Target (DUF1905 domain-containing protein from Microbacteriaceae): MTGATHTFSAALWLWDFEGGTAWVFATLPERASDAIANVPRAPKPGFGSIRVDVILGGSRWSTSIFPDSKMGRYILPIKKAVRKAEGVDVDDTVEITVTTMD

Starting antibody Fv, heavy then light chain: VH: DVQLQESGPGLVKPSQSLSLTCSVTGYSSSTDYLWSWIRQFPGNKLEWMGYIYEEVIIGFNPSLKSRFSITRDTSKNQFFLKLNSVTTEDTATYYCTRVELKIGGMEFWGQGTSVTVSS VL: DIQLTQTTSSLSASLGDRVTISCRASQDVSNYLNWYQQKPDGTVKLLIYYASNLHSGVPSRFTASGSGRDYSLAISNLEQEDIATYFCQQYGSTPSTFGGGTKLEIK

A model of the two together, with the target as the first chain:
């Protein structure tokens, strides 16, 4: 069974650009994050990550979104291969569709 | 069976960079893992250094500041540690681990590699 | 940072005994706590995840319990292979941290 589908626009952002490998993320908007977080679930042993199918442009892949307690939202890593394939980078706004798989 | 093995120099001079490789062997059908570096100081203290998911760092120990990086080459089943500007306080045994996201535990550990930072 | 205290740094017991190793967190870790065994040769194995779940392949004589800030690992029917140092780890808060370890010796 597939979970709920959320479509949103998000700007790609870089975390900790100084001195290291660039980390690029999209932040799920508050409404999508709250909807995903509010699905009733038994407490789980893991890191609170949620498995998702992602659509961004012509790219489709499966990955996990991670809770960021400081922002109260989920963050989605955007791989370099996807950014290259779609011609997008940091500060671009992209339309993303996620479907939860738990 | 999944196995992890650390490799790299055992001796590094102060102010230089430490680079280690973790090579992963064995068959796995699951892709939902974190990869981590842990170090153990003389006196047995363990310190978590960071997590990488796929090719993206998703967390690191703030005590390492900008000195630490972790990278992963998914095509080669390897991931890497780099620690810049080392001092004698970085002398430790370094372990690489695979973390099962669903259970939150470091399910597999490498054998550990001893690194001494000394002039 | 969350500190984990294993107040017993070393303990000695006889074959066949039952021992209990304690781990107290400086803050509530909400069962996000694991136990590891480090053999004298440095080999590390996951024993228990999420406070009380026995990891695959670990003998059933290992059990664990706890909640909030207080956790324990029990080993019953001690065997020679149980000579090791036991560490707790919390992963409920970043950075993840480890206890100082409890070294178990068999008389």
């Amino acid at each position: 069974m597939t979970g709920a589908t959320h479509t949103f626009s998000a700007a790609l952002w870089l975390w900790d650009f100084e001195g290291g490998t660039a980390w690029v993320f999209a932040t799920l908007p508050e409404r999508a994050s709250d909807a995903i977080a509010n699905v009733p679930r038994a407490p789980k042993p893991g890191f609170g990550s949620i498995r998702v199918d992602v659509i961004l442009g012509g790219s489709r892949w499966s990955t996990s979104i991670f809770p960021d307690s400081k922002m109260g939202r989920y963050i989605l890593p955007i791989k370099k291969a996807v950014r290259k394939a779609e011609g997008v980078d940091v500060d671009d706004t992209v339309e993303i569709t996620v479907t939860t798989m738990d | 069976d999944v196995q992890l093995q650390e490799s790299g120099p055992g001796l590094v001079k102060p102010s230089q960079s430490l680079s280690l490789t973790c090579s992963v062997t064995g068959y796995s059908s699951s892709t939902d893992y974190l990869w981590s570096w842990i170090r153990q100081f003389p006196g047995n203290k363990l310190e978590w250094m960071g997590y990488i998911y796929e090719e993206v760092i998703i967390g690191f120990n703030p005590s390492l500041k900008s000195r630490f990086s972790i990278t992963r080459d998914t095509s080669k089943n390897q991931f890497f540690l780099k620690l810049n500007s080392v001092t004698t306080e970085d002398t430790a045994t370094y372990y690489c681990t695979r973390v099962e996201l669903k259970i939150g535990g470091m399910e597999f550990w490498g054998q550990g590699t001893s690194v001494t930072v000394s002039s | 940072d969350i500190q984990l205290t294993q107040t017993t740094s070393s303990l000695s017991a006889s074959l066949g005994d039952r021992v209990t190793i304690s781990c107290r967190a400086s803050q509530d870790v909400s069962n996000y706590l694991n136990w590891y065994q480090q053999k004298p040769d440095g080999t590390v194995k996951l024993l228990i995840y999420y406070a009380s779940n026995l990891h695959s392949g670990v003998p059933s004589r290992f059990t664990a319990s706890g909640s909030g800030r207080d956790y324990s690992l029990a080993i019953s029917n001690l065997e020679q292979e149980d000579i090791a140092t036991y560490f707790c780890q919390q992963y409920g808060s970043t950075p993840s941290t480890f206890g100082g370890g409890t070294k178990l010796e068999i008389k």

The target belongs to a family named only as a domain of unknown function. Structures and outcomes alike were computed from predicted interfaces; nothing was measured. Residues are numbered sequentially along each chain, not by an antibody scheme.

The site combined a strand surface, with Phe17, Thr21, Trp23, Phe25, Arg51, Thr63, Ser64 and Phe66, and a loop running through Pro45, Gly46 and Phe47. In the starting model, heavy CDR-H2 lay across the strands, with Val56 against target Trp23, Phe25 and Pro77, and Tyr53 hydrogen-bonded to Arg51 and Ser64. Heavy Asp32 in CDR-H1 formed a salt bridge with Arg51. CDR-H3 and the light chain, chiefly Tyr49, Tyr50 and Tyr91, covered the loop. This starting antibody was the first reference.

## Design 1: heavy Val56Ala

This single substitution shortened a CDR-H2 side chain that had packed against target Trp23, Phe25 and Pro77.

The design ranked far better than the starting antibody and became the reference. Ala56 kept Trp23 and Pro77 but gave up Phe25. Nearby, heavy Ile57 shifted its packing from Trp23 to Thr21, and the backbone of heavy Ile70 gained a hydrogen bond to Thr21. Probably the smaller side chain let this stretch settle closer to the strand.

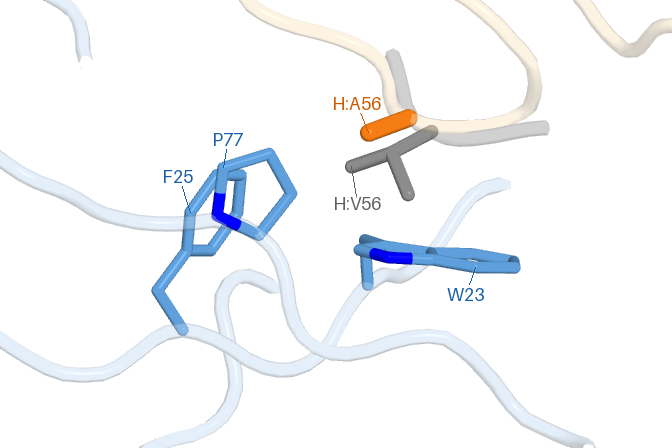
Close-up of heavy Val56Ala beside target Trp23, Phe25 and Pro77, with the old side chain in gray, the new one in orange and the target's residues in blue. In every panel, a dashed line is a polar contact in that particular model; the text goes by what most predictions agree on, which may be fewer bonds.

## Design 2: heavy Ala56Tyr and Phe60Tyr

Both substitutions fell in CDR-H2. Ala56 touched target Trp23 and Pro77; Phe60 packed on Trp15 and Phe17.

The modelled interface deteriorated, and the reference stayed. Both tyrosines kept their predecessors' partners, and heavy Phe68 gained Phe17, but the Thr21 contacts of heavy Ile57 and Ile70 disappeared. The bulk of Tyr56 may have pushed the loop away from Thr21, though the pair cannot be separated.

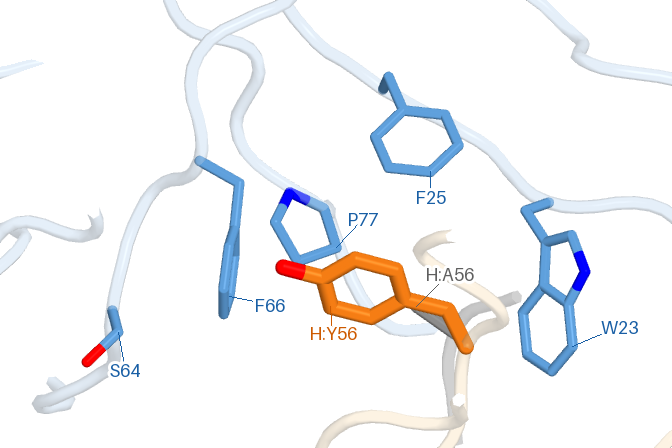
Close-up of heavy Ala56Tyr with target Trp23, Phe25, Ser64, Phe66 and Pro77.

## Design 3: heavy Glu54Thr and Glu55Ile

These neighbors sat in CDR-H2. In the reference, Glu54 hydrogen-bonded to target Thr63, while Glu55 rested against Trp23.

This design was expected to be a far weaker binder, so the reference was kept. The model could not place the new side chains reliably, leaving no new contacts to read. One plausible factor was the loss of two negative charges beside a target surface that includes Arg51 and Lys79.

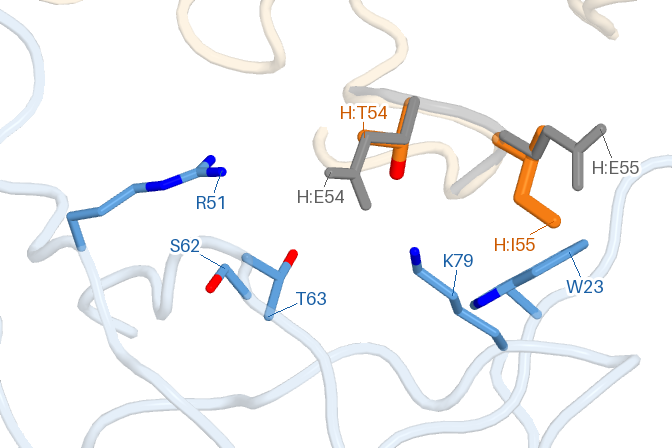
Heavy Glu54Thr and Glu55Ile, laid onto the earlier design's pose, with target Trp23, Arg51, Ser62, Thr63 and Lys79.

## Design 4: heavy Gly104Phe and light Tyr50Asp

Heavy Gly104, in CDR-H3, made only slight contact with target Pro45, Gly46 and Phe47. Light Tyr50, in CDR-L2, packed on Pro45.

The design ranked far worse and was set aside. No dependable pose emerged. A large aromatic ring may have been too big for the space glycine occupied, but the loss of Tyr50 could have contributed just as much.

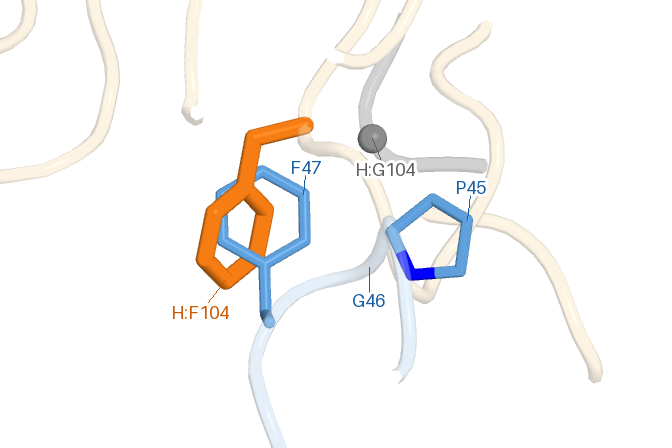
Heavy Gly104Phe, laid onto the earlier design's pose, with target Pro45, Gly46 and Phe47.

## Design 5: heavy Ala56Val and Ile103Gly

The first substitution restored the starting residue at position 56, where Ala56 touched target Trp23 and Pro77. The second removed the side chain of Ile103 in CDR-H3, which only grazed Pro45 and Gly46.

The modelled interaction became much weaker, and the reference held. Val56 regained Phe25, and light Tyr32 reached Pro45, yet heavy Asp32 lost both its salt bridge with Arg51 and its hydrogen bond to Ser64, and Glu55 left Trp23. Design 1 had already tied valine at 56 to a poorer prediction, so its extra bulk probably mattered here; any share due to Gly103 is unknown.

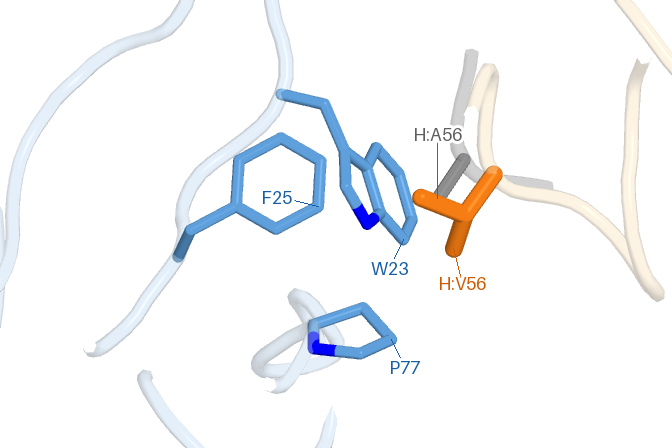
Close-up of heavy Ala56Val with target Trp23, Phe25 and Pro77.

## Design 6: heavy Tyr53Leu

Tyr53, in CDR-H2, hydrogen-bonded to target Arg51 and to both the side chain and backbone of Ser64, while its ring packed on Ser64 and Phe66. It was the only residue changed.

The design ranked far worse, leaving the reference in place. Its pose was too uncertain to interpret. Leucine is greasy but cannot form side-chain hydrogen bonds, which likely explains much of the predicted loss.

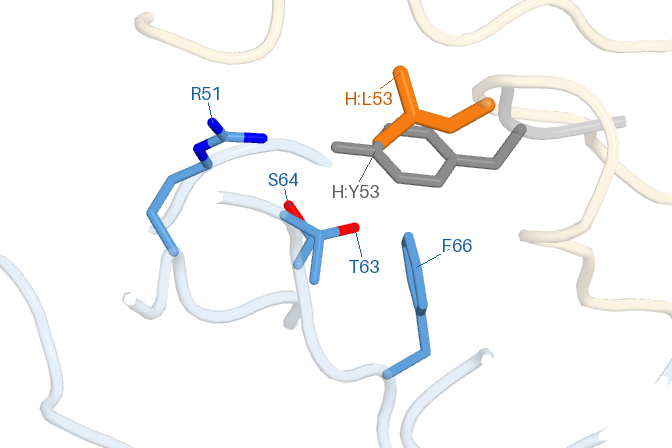
Close-up of heavy Tyr53Leu with target Arg51, Thr63, Ser64 and Phe66.

## Design 7: heavy Asp32Trp and Glu55Met

Asp32, in CDR-H1, paired with target Arg51 through a salt bridge and hydrogen-bonded to Ser64. Glu55, in CDR-H2, lay against Trp23.

Here the modelled interface deteriorated severely, and the reference was retained. Neither new side chain could be placed with confidence. Tryptophan carries no charge to pair with Arg51, a likely cost, although the change at 55 came with it.

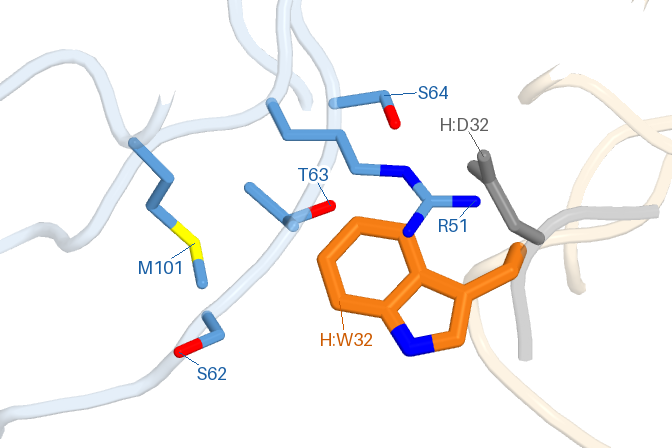
Close-up of heavy Asp32Trp with target Arg51, Ser62, Thr63, Ser64 and Met101.

## Design 8: heavy Ile57Pro and Phe60Val

Both positions lay in CDR-H2. Ile57 packed on target Phe17 and Thr21, and Phe60 on Trp15 and Phe17.

The design ranked better and became the new reference. Pro57 touched Thr21 and Trp23; Val60 kept Phe17, added Thr21 and released Trp15. Elsewhere, the Asp32 salt bridge to Arg51 and the packing of heavy Ser66 on Glu18 were lost. The gain came despite those losses, perhaps because two compact, nonpolar side chains suited the strand, but it cannot be assigned to either one.

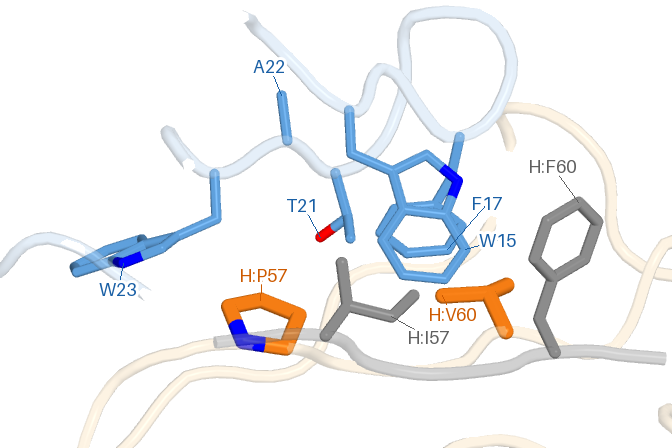
Close-up of heavy Ile57Pro and Phe60Val with target Trp15, Phe17, Thr21, Ala22 and Trp23.

## Design 9: heavy Glu54Trp and Gly104Met

Glu54, in CDR-H2, hydrogen-bonded to target Thr63. Gly104, in CDR-H3, lightly brushed Pro45, Gly46 and Phe47.

This was predicted to be a much weaker binder, and the reference was unchanged. The model settled on no clear pose. Both substitutions added considerable bulk, which may have disturbed the fit, but their effects could not be told apart.

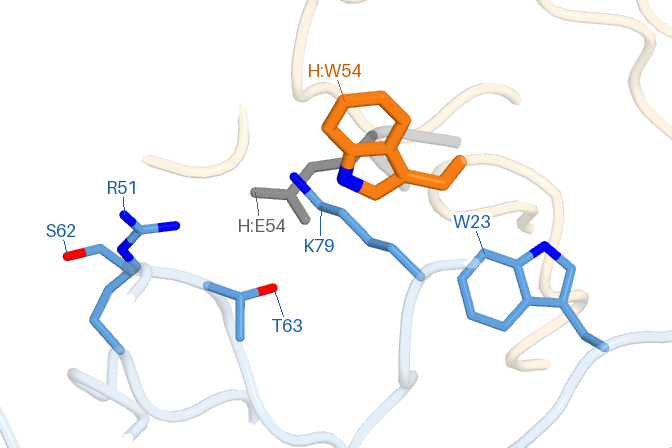
Close-up of heavy Glu54Trp with target Trp23, Arg51, Ser62, Thr63 and Lys79.

## Design 10: heavy Glu54His and Leu101Trp

Glu54 again offered its hydrogen bond to target Thr63. Leu101, in CDR-H3, packed on Phe47 and Phe66 and shared a backbone-to-backbone hydrogen bond with Phe47.

The design ranked far worse, so the reference remained. Its contacts could not be resolved. Tryptophan is much larger than leucine and may have overfilled the space between the two phenylalanines, though losing Glu54 is an equally open explanation.

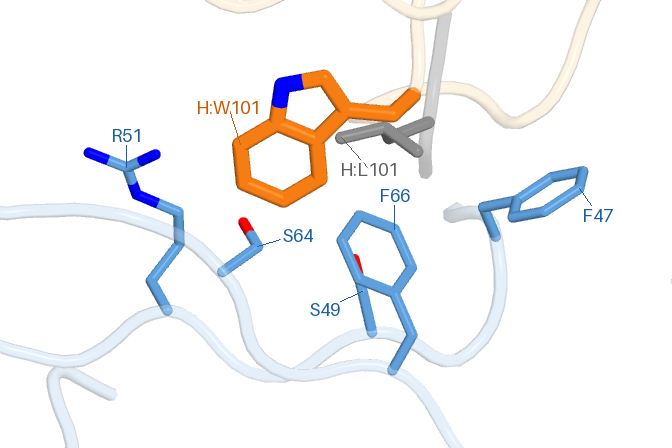
Close-up of heavy Leu101Trp with target Phe47, Ser49, Arg51, Ser64 and Phe66.

## Design 11: heavy Ile103Gly and light Tyr91Asp

Heavy Ile103 made marginal contact with target Pro45 and Gly46. Light Tyr91, in CDR-L3, hydrogen-bonded to the backbone of Pro45 and packed on Pro45 and Phe47.

The modelled interaction got weaker, and the reference stood. Gly103 still skimmed the same two residues, whereas Asp91 retained only Phe47. The backbone hydrogen bond between heavy Lys102 and Gly46 also vanished. Replacing an aromatic ring with a small charged group beside proline and phenylalanine was probably unfavorable.

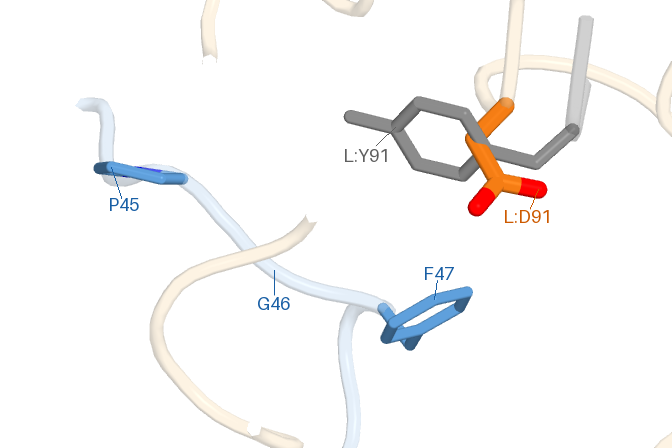
Close-up of light Tyr91Asp with target Pro45, Gly46 and Phe47.

## Design 12: heavy Ile103Val

This lone substitution trimmed Ile103 slightly, at the CDR-H3 position that only skirted target Pro45 and Gly46.

The design ranked about level with the reference, which was not replaced. Val103 made the same faint contacts. The two side chains are similar and nonpolar, so a negligible effect was unsurprising.

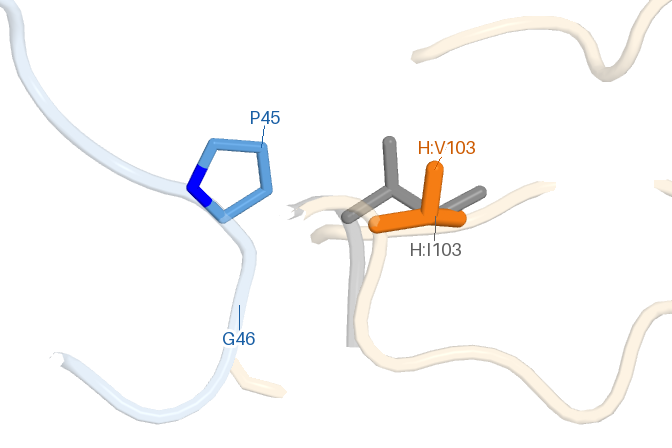
Close-up of heavy Ile103Val with target Pro45 and Gly46.

## Design 13: heavy Ile58Arg and light Tyr49Pro

Heavy Ile58, in CDR-H2, packed on target Phe66. Light Tyr49, a framework residue, packed on Pro45.

The design ranked worse, and the reference carried on. Arg58 reached Phe66 and Ile75, and Asp32 recovered its salt bridge with Arg51. Against this, Pro49 held no lasting contact with the target, and heavy Lys102 lost its backbone hydrogen bond to Gly46. A charged side chain among nonpolar target residues may have been costly, as may the missing tyrosine.

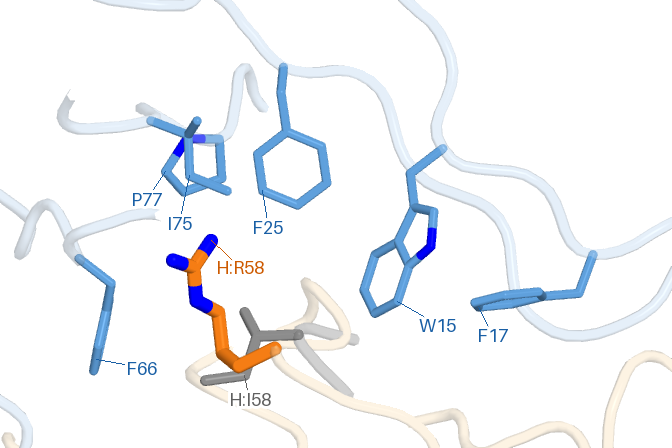
Close-up of heavy Ile58Arg with target Trp15, Phe17, Phe25, Phe66, Ile75 and Pro77.

## Design 14: heavy Ala56Ile and light Tyr91Trp

Heavy Ala56 touched target Trp23 and Pro77. Light Tyr91 hydrogen-bonded to the backbone of Pro45 and packed on Pro45 and Phe47.

The modelled interface worsened dramatically, and the reference was kept. No pose was firm enough to describe. Isoleucine brought back bulk at position 56, a likely problem given Design 1, but tryptophan at 91 may have added its own.

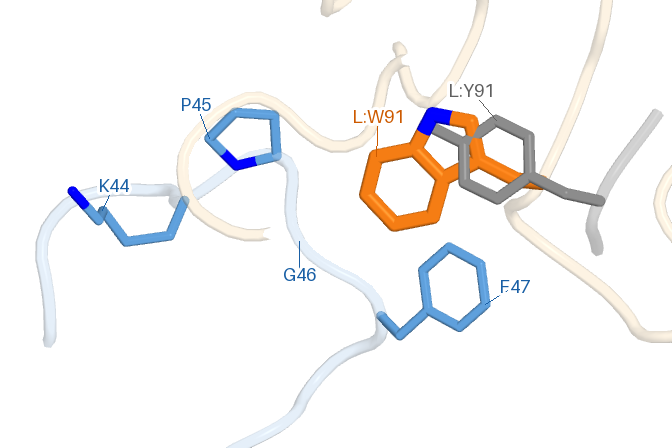
Close-up of light Tyr91Trp with target Lys44, Pro45, Gly46 and Phe47.

## Design 15: heavy Ile58Leu and Lys102Asp

Heavy Ile58 packed on target Phe66. Lys102, in CDR-H3, met Gly46 through a backbone-to-backbone hydrogen bond.

The design was expected to be a stronger binder and became the reference. Leu58 touched Phe25 as well as Phe66, and Asp102 preserved the backbone bond. Asp32 regained its salt bridge with Arg51, while heavy Leu34 lost Phe66 and light Tyr91 lost its packing on Pro45. Leucine's added nonpolar contact may have helped, but the share due to Asp102 was not isolated.

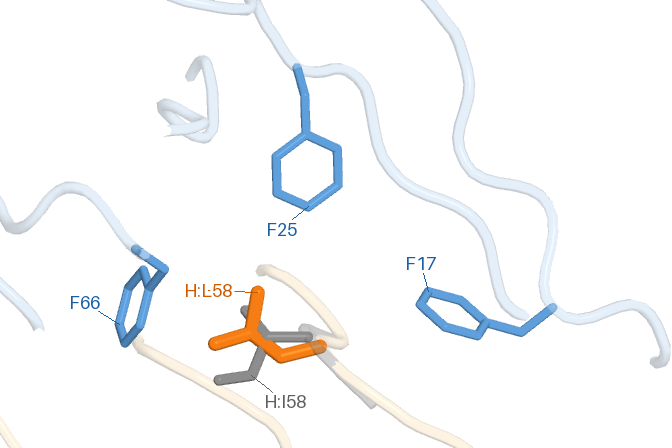
Close-up of heavy Ile58Leu with target Phe17, Phe25 and Phe66.

## Design 16: heavy Pro57Val and Leu58Ile

Pro57 packed on target Phe17, Thr21 and Trp23; its neighbor Leu58 packed on Phe25 and Phe66.

The design ranked worse, so the reference was not displaced. Val57 lost Trp23, Ile58 held both phenylalanines, and heavy Leu34 regained Phe66. The lost Trp23 contact may have contributed, but such small changes do not fully explain the result.

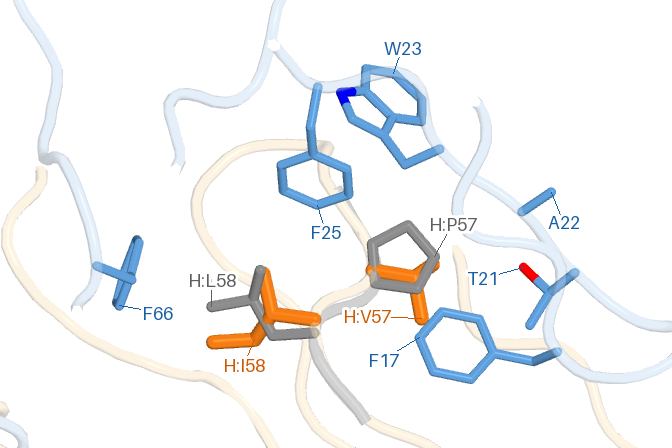
Close-up of heavy Pro57Val and Leu58Ile with target Phe17, Thr21, Ala22, Trp23, Phe25 and Phe66.

## The best design and its lessons

The best design overall was Design 15, which carried heavy Val56Ala, Ile57Pro, Ile58Leu, Phe60Val and Lys102Asp and ranked far better than the starting antibody.

Final antibody Fv, heavy then light chain: VH: DVQLQESGPGLVKPSQSLSLTCSVTGYSSSTDYLWSWIRQFPGNKLEWMGYIYEEAPLGVNPSLKSRFSITRDTSKNQFFLKLNSVTTEDTATYYCTRVELDIGGMEFWGQGTSVTVSS VL: DIQLTQTTSSLSASLGDRVTISCRASQDVSNYLNWYQQKPDGTVKLLIYYASNLHSGVPSRFTASGSGRDYSLAISNLEQEDIATYFCQQYGSTPSTFGGGTKLEIK

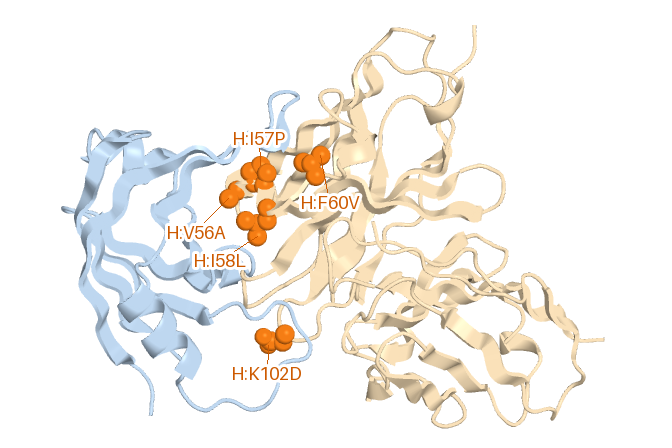
The whole final complex, with the target in pale blue, the binder in pale orange and the side chains that differ from the start as orange spheres.

The clearest lesson concerned heavy position 56. Facing target Trp23 and Pro77, the predictions favored alanine: the change from valine was isolated, and designs with tyrosine, valine or isoleucine there all ranked lower. Heavy Tyr53 was the other clear anchor, since leucine alone was predicted to be far worse; this position wanted an aromatic side chain that could also hydrogen-bond to Arg51 and Ser64.

Other preferences rested on paired substitutions. Around Phe17, Thr21, Trp23, Phe25 and Phe66, the predictions favored nonpolar proline at 57, leucine at 58 and valine at 60, without showing what each contributed. Acidic residues at heavy 32, 54 and 55 were best left alone, because every design replacing one ranked far worse. The Asp32 salt bridge was not indispensable, however: Design 8 improved without it.

At the Pro45-Gly46-Phe47 loop, the predictions favored keeping light Tyr49, Tyr50 and Tyr91, along with heavy Leu101 and small Gly104, again with doubt because their replacements always had partners. Heavy 103 tolerated valine, and Asp102 was compatible with the backbone bond to Gly46. The main things to avoid were bulk at 56 and the loss of Tyr53's polar contacts; more tentatively, they included bulky side chains at 104 and charge at 58 or light 91.